# Substitutions in a nanobody designed against SufE

The target is the Fe-S metabolism associated protein SufE from Cytophagales.

Target sequence: MTINETQDEIIEEFDLFDDQLDKTQYIIDLGKKLPPRPESFHTDDKLIQGCQSKVWLDSELQGDTVHFEADAEPTAQISRGLVSLLIRVLSDQKADAVANADLYFIDRIGLSNLVTSRRAGGMASMIQRMKTFAKNSLLSDA

Starting nanobody, numbered sequentially rather than by an antibody scheme: QVQLQESGGGLVQAGGSLRLSCAASGSTDGVIRAGWYRQAPGKQREFVAISVGDKTKYAGSVKGRFTISRDNAKNTVYLQMNSLEPEDTAVYYCNVRDFNGRYWGQGTQVTVSA

Co-folded model of the target and the binder:
Amino acid sequence: MTINETQDEIIEEFDLFDDQLDKTQYIIDLGKKLPPRPESFHTDDKLIQGCQSKVWLDSELQGDTVHFEADAEPTAQISRGLVSLLIRVLSDQKADAVANADLYFIDRIGLSNLVTSRRAGGMASMIQRMKTFAKNSLLSDA
Amino acid sequence: QVQLQESGGGLVQAGGSLRLSCAASGSTDGVIRAGWYRQAPGKQREFVAISVGDKTKYAGSVKGRFTISRDNAKNTVYLQMNSLEPEDTAVYYCNVRDFNGRYWGQGTQVTVSA
Repeated sequence: MTINETQDEIIEEFDLFDDQLDKTQYIIDLGKKLPPRPESFHTDDKLIQGCQSKVWLDSELQGDTVHFEADAEPTAQISRGLVSLLIRVLSDQKADAVANADLYFIDRIGLSNLVTSRRAGGMASMIQRMKTFAKNSLLSDA
Repeated sequence: QVQLQESGGGLVQAGGSLRLSCAASGSTDGVIRAGWYRQAPGKQREFVAISVGDKTKYAGSVKGRFTISRDNAKNTVYLQMNSLEPEDTAVYYCNVRDFNGRYWGQGTQVTVSA
């Protein structure tokens, strides 16, 4: 599936929920489905700067596609949900597509009304990390 | 990787019922959405039903007649089809979404005779 097709799927899913509380709970529920990682995954080089809660992101180039995996500390329910949405959209996509992605689903689901400005800033840091990895992969001609 | 196997299709007279099953092989941990789609000869694949969390959605043409359900213990998705009409004749495909991707079954033929 393309990045845009996945974003449209997410928009459709959020439209099934009637109010902000239900949509916020759905973000939390998505985070619960993110597989937990062993302690060996929780290294400082994977830790995302700019997130108040601890979120770890691993990025890997696999041929011409980028693969993302993540974990979050147990109390970071919203952040876990946010990174799970980004992985769903961006993982296993061509590096060029990731680098140039327009993440319009964020506005369409009304994310600014669902999470605090601090959580939105953390999500922006996650996006920047993923896009920067994709851009660097293109420059190295991996 | 999840592999999906549909069953329960067949030939039925109009007004009859069928229950489709979609059994998942491999892990279904992290399944986000499950759905049914259908394709009649010469037509594009069309949406029938989805299940997301505790929410469901149906195509207008099947609402009230079809019911999607899931049995997580058996890793199986169902489509109960009641009051079948000749227009319901199609190959029915099950679809599952997790974090790794979207997976399709091979399809099961449903034929509704007048």

All the structures and binding effects described here are computed predictions, not measurements.

## Variant 1: I32L and F99H

The binder takes I32L in CDR1 and F99H in CDR3, and predicted binding is severely impaired. Leu32 rests on target Leu30 and Lys33, as isoleucine does. His99 keeps the phenylalanine's contacts with target Leu34 and Pro35 and hydrogen-bonds to the Lys33 backbone, but leaves Ser84. A polar ring may suit this largely nonpolar patch poorly, though either substitution could be responsible. The starting design remains the incumbent.

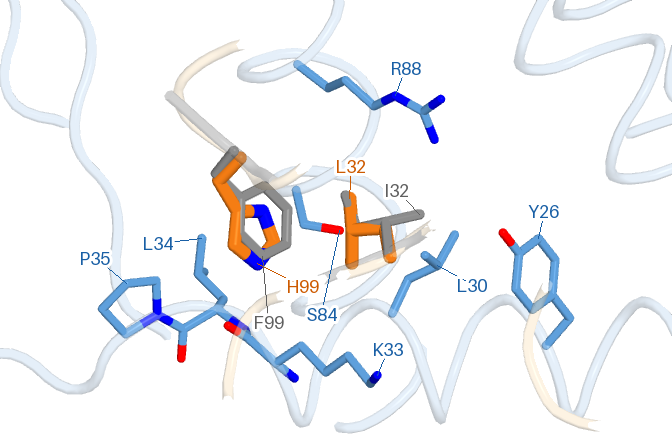
F99H and I32L, with old side chains in gray, new ones in orange, and target residues including Leu30, Lys33 and Pro35 in blue. These views use one predicted model apiece and draw its polar contacts as dashes; the text goes by what most predictions agree on, which may be fewer bonds.

## Variant 2: V31I and N100Y

Judged against the incumbent, the predicted effect of V31I and N100Y on binding is an improvement. In CDR3, Asn100 has no stable partner, whereas Tyr100 reaches target Pro35. In CDR1, Ile31 only grazes target Lys33, without the backbone hydrogen bond that Val31 makes. Aromatic rings pack well on proline, so the new contact is a plausible source of the gain, but neither change is tested alone. Both carry forward.

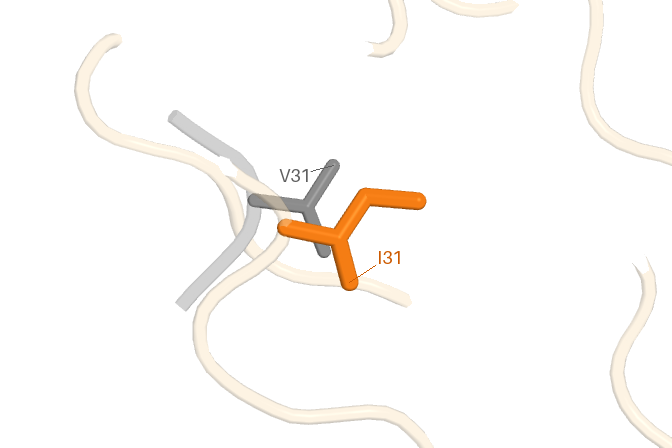
V31I, with no target residue near enough to be drawn.

## Variant 3: R33K and Y100D

I'd call R33K with Y100D a heavy loser for predicted binding. Arg33 in CDR1 forms salt bridges with target Glu9, Glu12 and Glu13, and lysine keeps only the one to Glu13. Its compact amine probably cannot span this acidic helix face as a guanidinium does. Asp100 gives up target Pro35, and binder Ile50 and Lys57 both lose target Glu12. A new salt bridge from binder Lys55 to target Asp22 does not compensate.

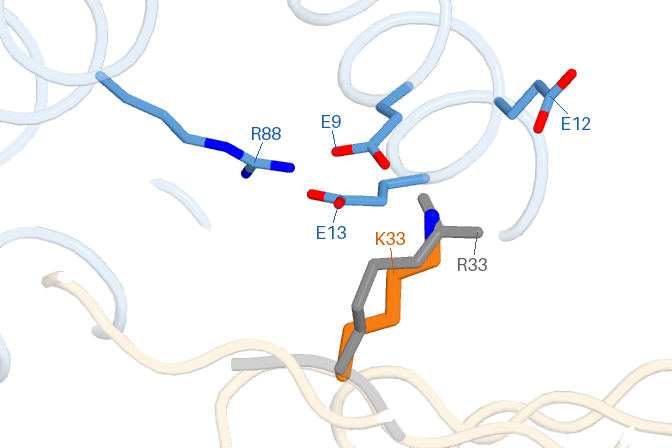
R33K beside target Glu9, Glu12, Glu13 and Arg88.

## Variant 4: R33L and F99Y

With R33L and F99Y, predicted binding goes down sharply. Leu33 packs against target Tyr26 but has no charge to offer the glutamates. Tyr99 stays on target Leu34 and Pro35, exchanging Ser84 for Lys33. I suspect the missing salt bridges matter most, even though binder Arg97 picks up one with target Glu13.

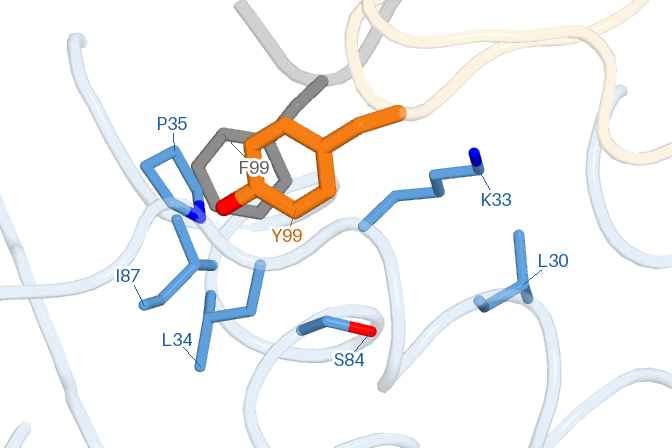
F99Y among target residues including Lys33, Leu34, Pro35 and Ser84.

## Variant 5: R33M and R97W

Looking at R33M and R97W, the computed binding verdict is strongly unfavorable. In the incumbent, Arg97 in CDR3 joins Arg33 in pairing with target Glu9, and lies against target Arg88 despite their like charges. The variant has no reliably placed complex, so its contacts cannot be read. Removing both positive charges presumably costs more at the glutamates than it saves in repulsion.

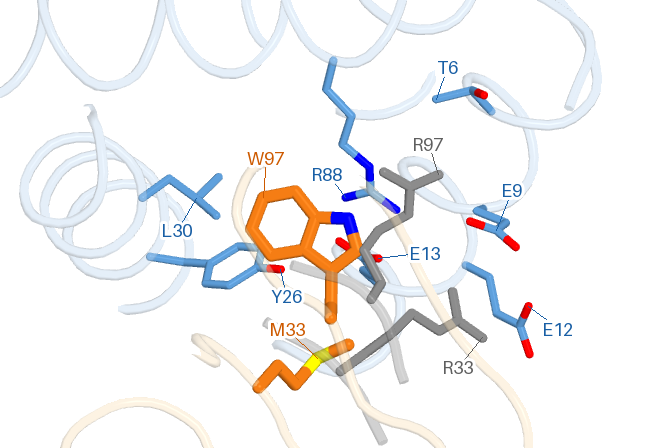
R33M and R97W, with target residues including Glu9, Glu12, Glu13 and Arg88.

## Variant 6: I32H and R33H

The binder is changed by I32H and R33H, and what follows is a large loss of predicted binding. Ile32 ordinarily covers target Leu30, next to the salt bridges of binder Arg33. No trustworthy binding geometry emerges for the histidines. Histidine is more polar than isoleucine, shorter than arginine and mostly uncharged at neutral pH, so it may fill neither role.

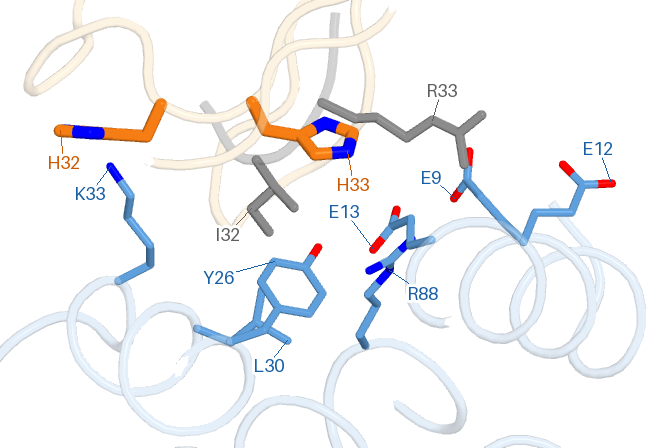
I32H and R33H, with target residues including Glu9, Glu12, Glu13 and Leu30.

## Variant 7: G30D and R97G

Relative to the incumbent, G30D and R97G bring a steep reduction in modelled binding. Gly30 in CDR1 only brushes target Lys33, while Arg97 engages target Glu9 and Arg88. The variant's placement is too uncertain to interpret. Still, glycine cannot replace a salt bridge, and both substitutions make the binder more negative, which probably works against it near the glutamates.

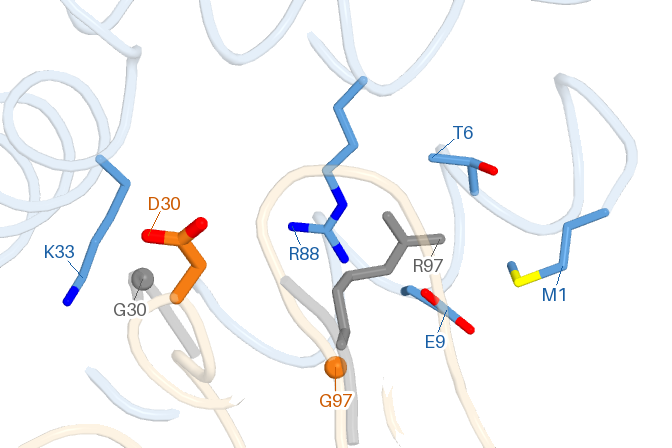
R97G and G30D, with target residues including Glu9, Lys33 and Arg88.

## Variant 8: I32V and Y100L

I'd count I32V with Y100L a loser for predicted binding. Val32 still sits on target Leu30 and also touches Lys33, so little visibly suffers there. Leu100, however, finds no lasting partner in place of the tyrosine's contact with target Pro35. That suggests the ring's reach is useful, although a cost from the smaller valine cannot be excluded.

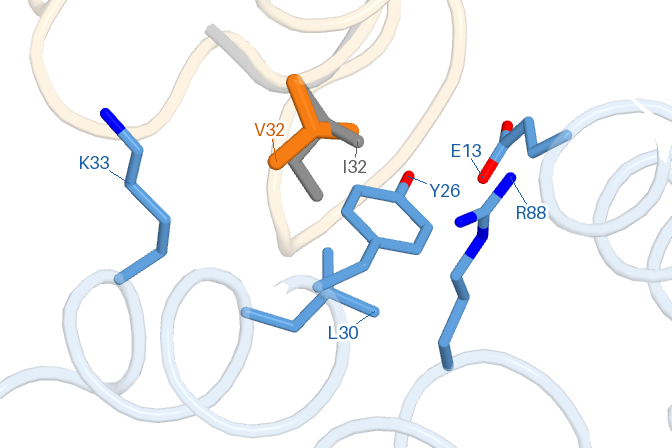
I32V near target residues including Tyr26, Leu30 and Lys33.

## Variant 9: A34T and G53V

With A34T and G53V, predicted binding goes up. Val53 in CDR2 places a nonpolar side chain against target Tyr26, where glycine makes no consistent contact. Position 34 in CDR1 stays off the target as either residue.

The other loops also resettle: binder Ile32 gains target Arg88, while binder Phe99 and Tyr100 leave target Pro35 and gain Lys33 and His67, respectively. Binder Ile50 loses target Glu12. The benefit could come from the valine's packing, this rearrangement or both, and the variant becomes the incumbent.

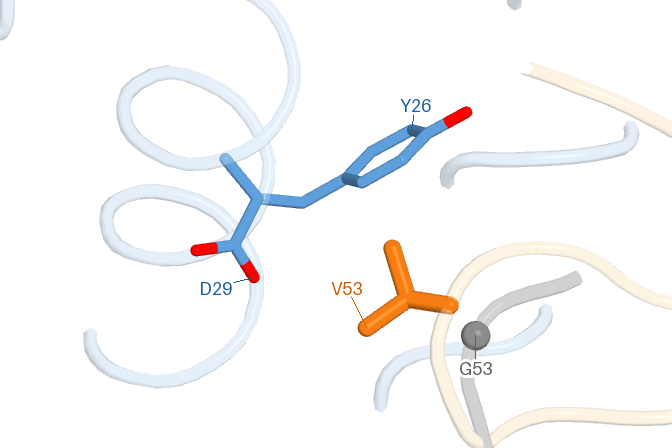
G53V beside target Tyr26 and Asp29.

## Variant 10: D29T and Y100G

For D29T and Y100G, the verdict on predicted binding is unfavorable. The incumbent's Tyr100 now lies against target His67, Ile87 and Ser91 and hydrogen-bonds to the Phe68 backbone. Glycine forfeits all of this and may loosen CDR3. In CDR1, Thr29 gains a backbone hydrogen bond to target Lys33, which the aspartate hardly reaches, but that appears too little in return.

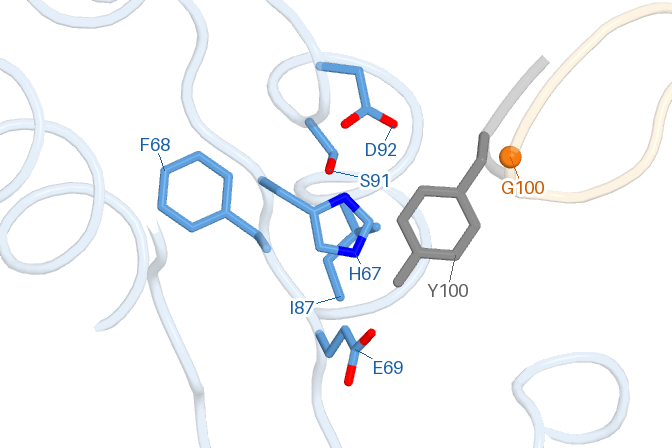
Y100G, with target residues including His67, Phe68, Ile87 and Ser91.

## Variant 11: K57R and R102Y

The binder takes K57R and R102Y, with essentially no net effect on expected binding. Arg57 in CDR2 preserves the lysine's salt bridge to target Glu12 and its packing against Leu16. Tyr102 in CDR3 stays on target Met1 and replaces a salt bridge to Glu9 with a hydrogen bond and packing. Both look like even trades, though opposing effects could cancel. Neither is carried forward.

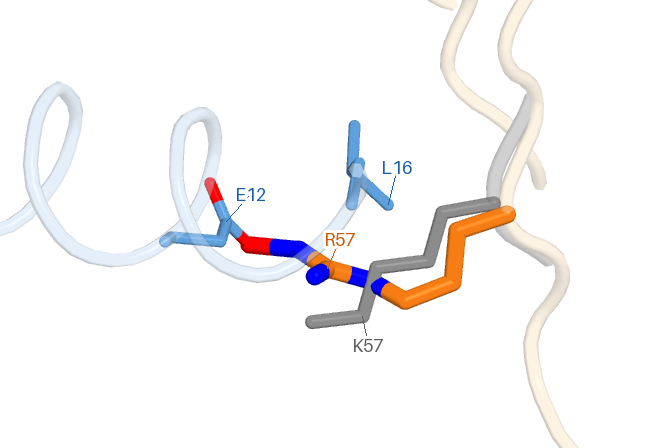
K57R beside target Glu12 and Leu16.

## Variant 12: I32W and R97K

Against the incumbent, the effect of I32W and R97K is a large reduction in predicted binding. Trp32 keeps target Leu30, Lys33 and Arg88 and adds Glu13, while Lys97 retains the arginine's partners. These contacts do not explain the loss. The bulky indole may displace its neighbors, since binder Val52 loses target Glu13 and binder Tyr100 loses target His67, but lysine could also be a poorer substitute than it looks.

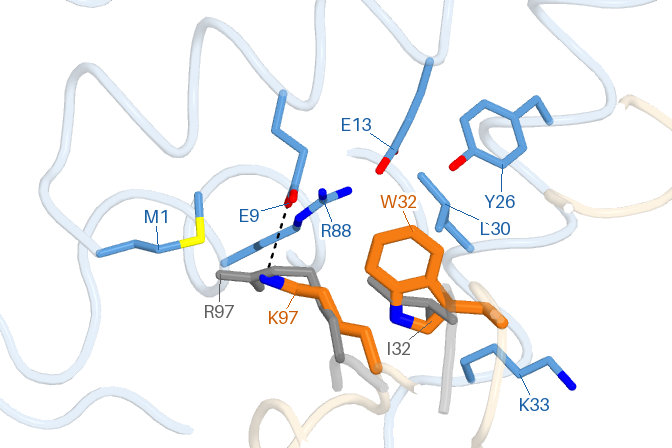
I32W and R97K, with target residues including Glu9, Glu13, Leu30 and Arg88.

## Variant 13: I32Q and R97Y

I'd call I32Q with R97Y a loser by a wide margin in modelled binding. Tyr97 still leans on target Arg88 but cannot form the salt bridge to Glu9. Gln32 loses target Arg88 and brings a polar amide up to Leu30. Farther away, binder Lys57 loses its salt bridge to target Glu12, and binder Tyr100 parts from target His67 and Phe68. The damage seems to spread across the interface.

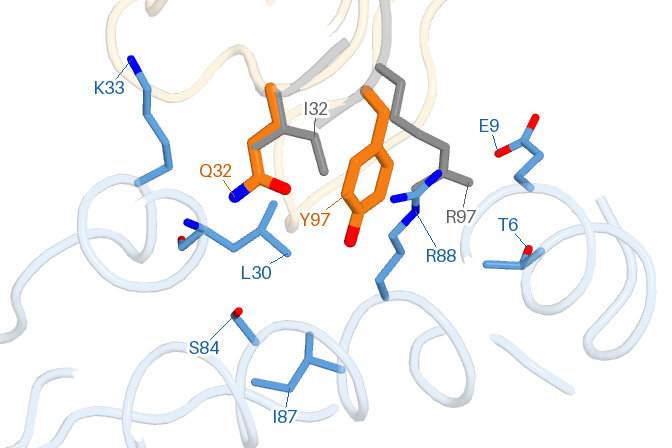
I32Q and R97Y, with target residues including Glu9, Leu30, Lys33 and Arg88.

## Variant 14: V52Y and F99E

With V52Y and F99E, computed binding falls a long way. Val52 in CDR2 sits against target Glu13 and Phe17, and Phe99 in CDR3 against target Leu30, Lys33, Leu34 and Ser84. The variant settles into no dependable arrangement. My guess is that tyrosine crowds the first site, glutamate is costly to bury among the leucines at the second, or both.

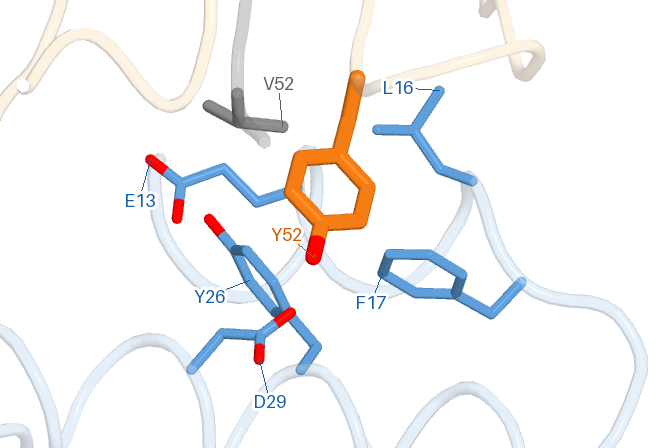
V52Y, with target residues including Glu13, Leu16, Phe17 and Tyr26.

## Variant 15: R33W and V53N

Looking at R33W and V53N, the predicted binding verdict is unfavorable. Trp33 packs against target Glu9 and Glu13 and hydrogen-bonds to the latter, but the arginine's salt bridges disappear, as does that of binder Lys57. Asn53 keeps target Tyr26 and adds a hydrogen bond to the target's Asp29. These neutral interactions may soften the loss, which is less severe than in the other variants replacing Arg33.

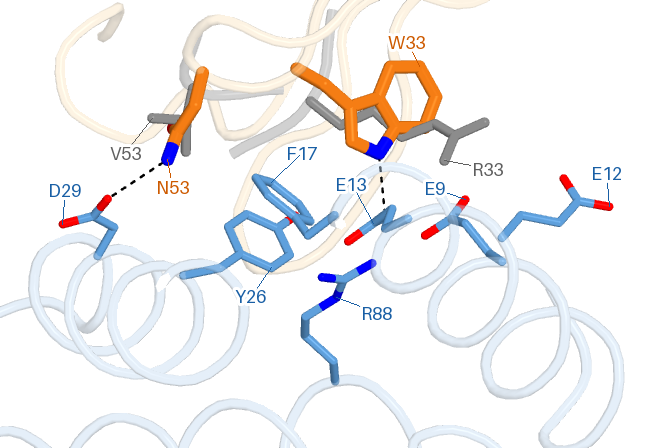
R33W and V53N, with target residues including Glu9, Glu13, Tyr26 and Asp29.

## Variant 16: D29Q and F99L

The binder is changed by D29Q and F99L, and predicted binding is enhanced. Gln29 turns a glancing contact with target Lys33 into a backbone hydrogen bond. Leu99 keeps target Ser84 but exchanges Leu30, Lys33 and Leu34 for Pro35, Ile87 and Arg88, while binder Ile32 releases that arginine.

A branched aliphatic side chain may fit this helix surface better than a flat ring. Thr29 makes the same kind of hydrogen bond in variant 10, so that bond does not guarantee a gain, but the contributions here cannot be separated. Both substitutions enter the incumbent.

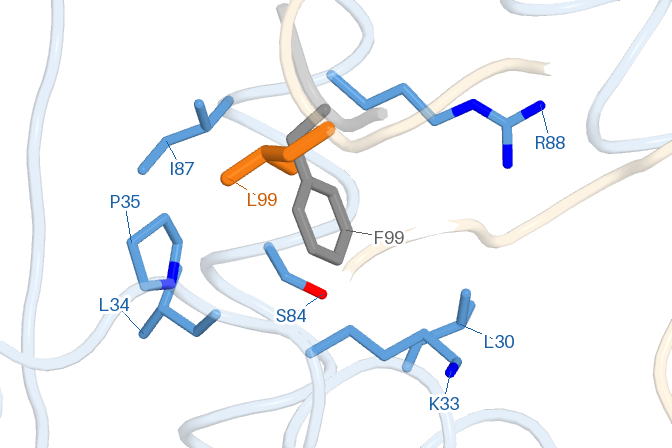
F99L among target residues including Pro35, Ser84, Ile87 and Arg88.

## Variant 17: V52W and Y100T

The predicted effect of V52W and Y100T, judged against the new incumbent, is a major reduction in binding. Val52 nestles among target Glu13, Leu16, Phe17 and Tyr26, probably leaving little room for an indole. Threonine at 100 is likely too short to reproduce the tyrosine's packing and its bond to target Phe68. With no credible docked structure for this variant, both explanations remain inferences.

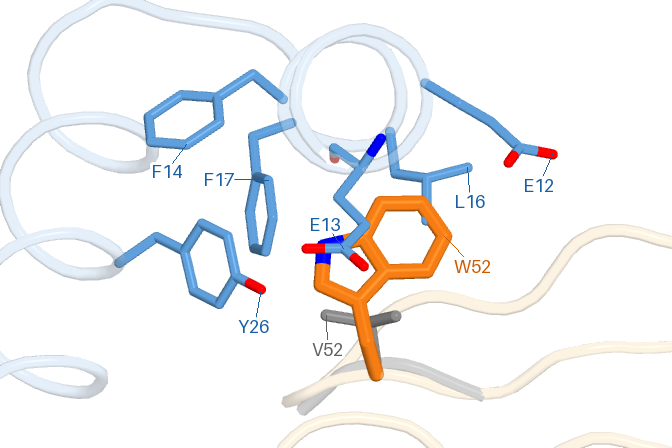
V52W laid onto the earlier design's pose, with target residues including Glu13, Leu16, Phe17 and Tyr26.

## Variant 18: K55I and K57A

I'd call K55I with K57A, both in CDR2, a heavy loser for expected binding. Ile55 retains the lysine's packing against target Leu16 and Phe17. Ala57 loses the salt bridge to target Glu12 and scarcely reaches Leu16, and binder Leu99 slips off target Pro35. Shortening Lys57 seems the likelier cause, because both its charge and its hydrocarbon stem appear to be used. The incumbent stands.

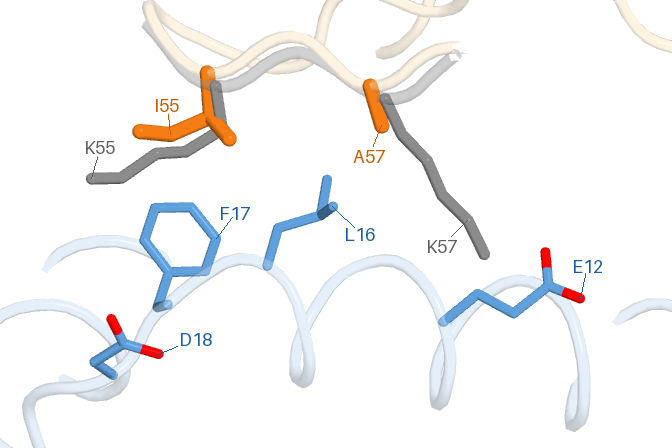
K55I and K57A beside target Glu12, Leu16, Phe17 and Asp18.

## What SufE wants from a binder

The best design is variant 16, which carries D29Q, V31I, A34T, G53V, F99L and N100Y. It is predicted to bind far better than the starting nanobody, and its interface is modelled with confidence.

Final sequence: QVQLQESGGGLVQAGGSLRLSCAASGSTQGIIRTGWYRQAPGKQREFVAISVVDKTKYAGSVKGRFTISRDNAKNTVYLQMNSLEPEDTAVYYCNVRDLYGRYWGQGTQVTVSA

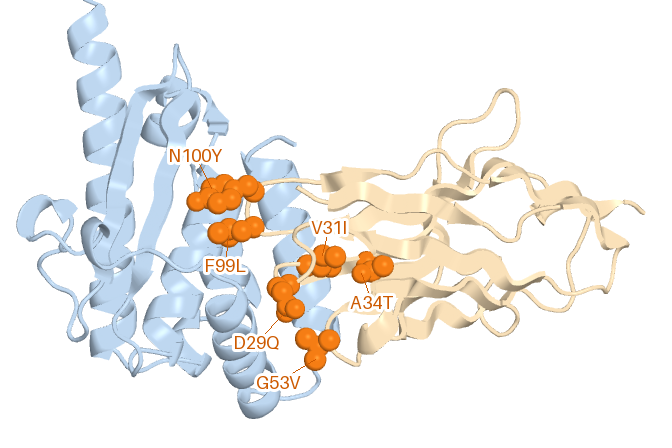
The whole final complex, with the target in pale blue, the binder in pale orange and side chains that differ from the start as orange spheres.

The predictions favor long, positively charged side chains facing target Glu9, Glu12 and Glu13, supplied by binder Arg33, Arg97 and Lys57. Every variant replacing either arginine fares worse, even with lysine. Arginine at 57 appears tolerated alongside tyrosine at 102.

Around those charges, they favor modest aliphatic side chains on the binder: Ile32 on target Leu30, Val52 and Val53 on target Phe17 and Tyr26, and Leu99 against target Pro35, Ser84, Ile87 and Arg88. Tyrosine is preferred at 100, where it reaches target His67 and the Phe68 backbone. Binder Lys55 covers target Leu16 and Phe17, while binder Gln29 and Ile31 hold target Lys33 through backbone hydrogen bonds.

The predictions argue against removing the central positive charges, placing large rings at 32 or 52, putting polar side chains at 32 or 99, and shortening Tyr100. Because every variant changes two residues, each preference at a single position remains an inference.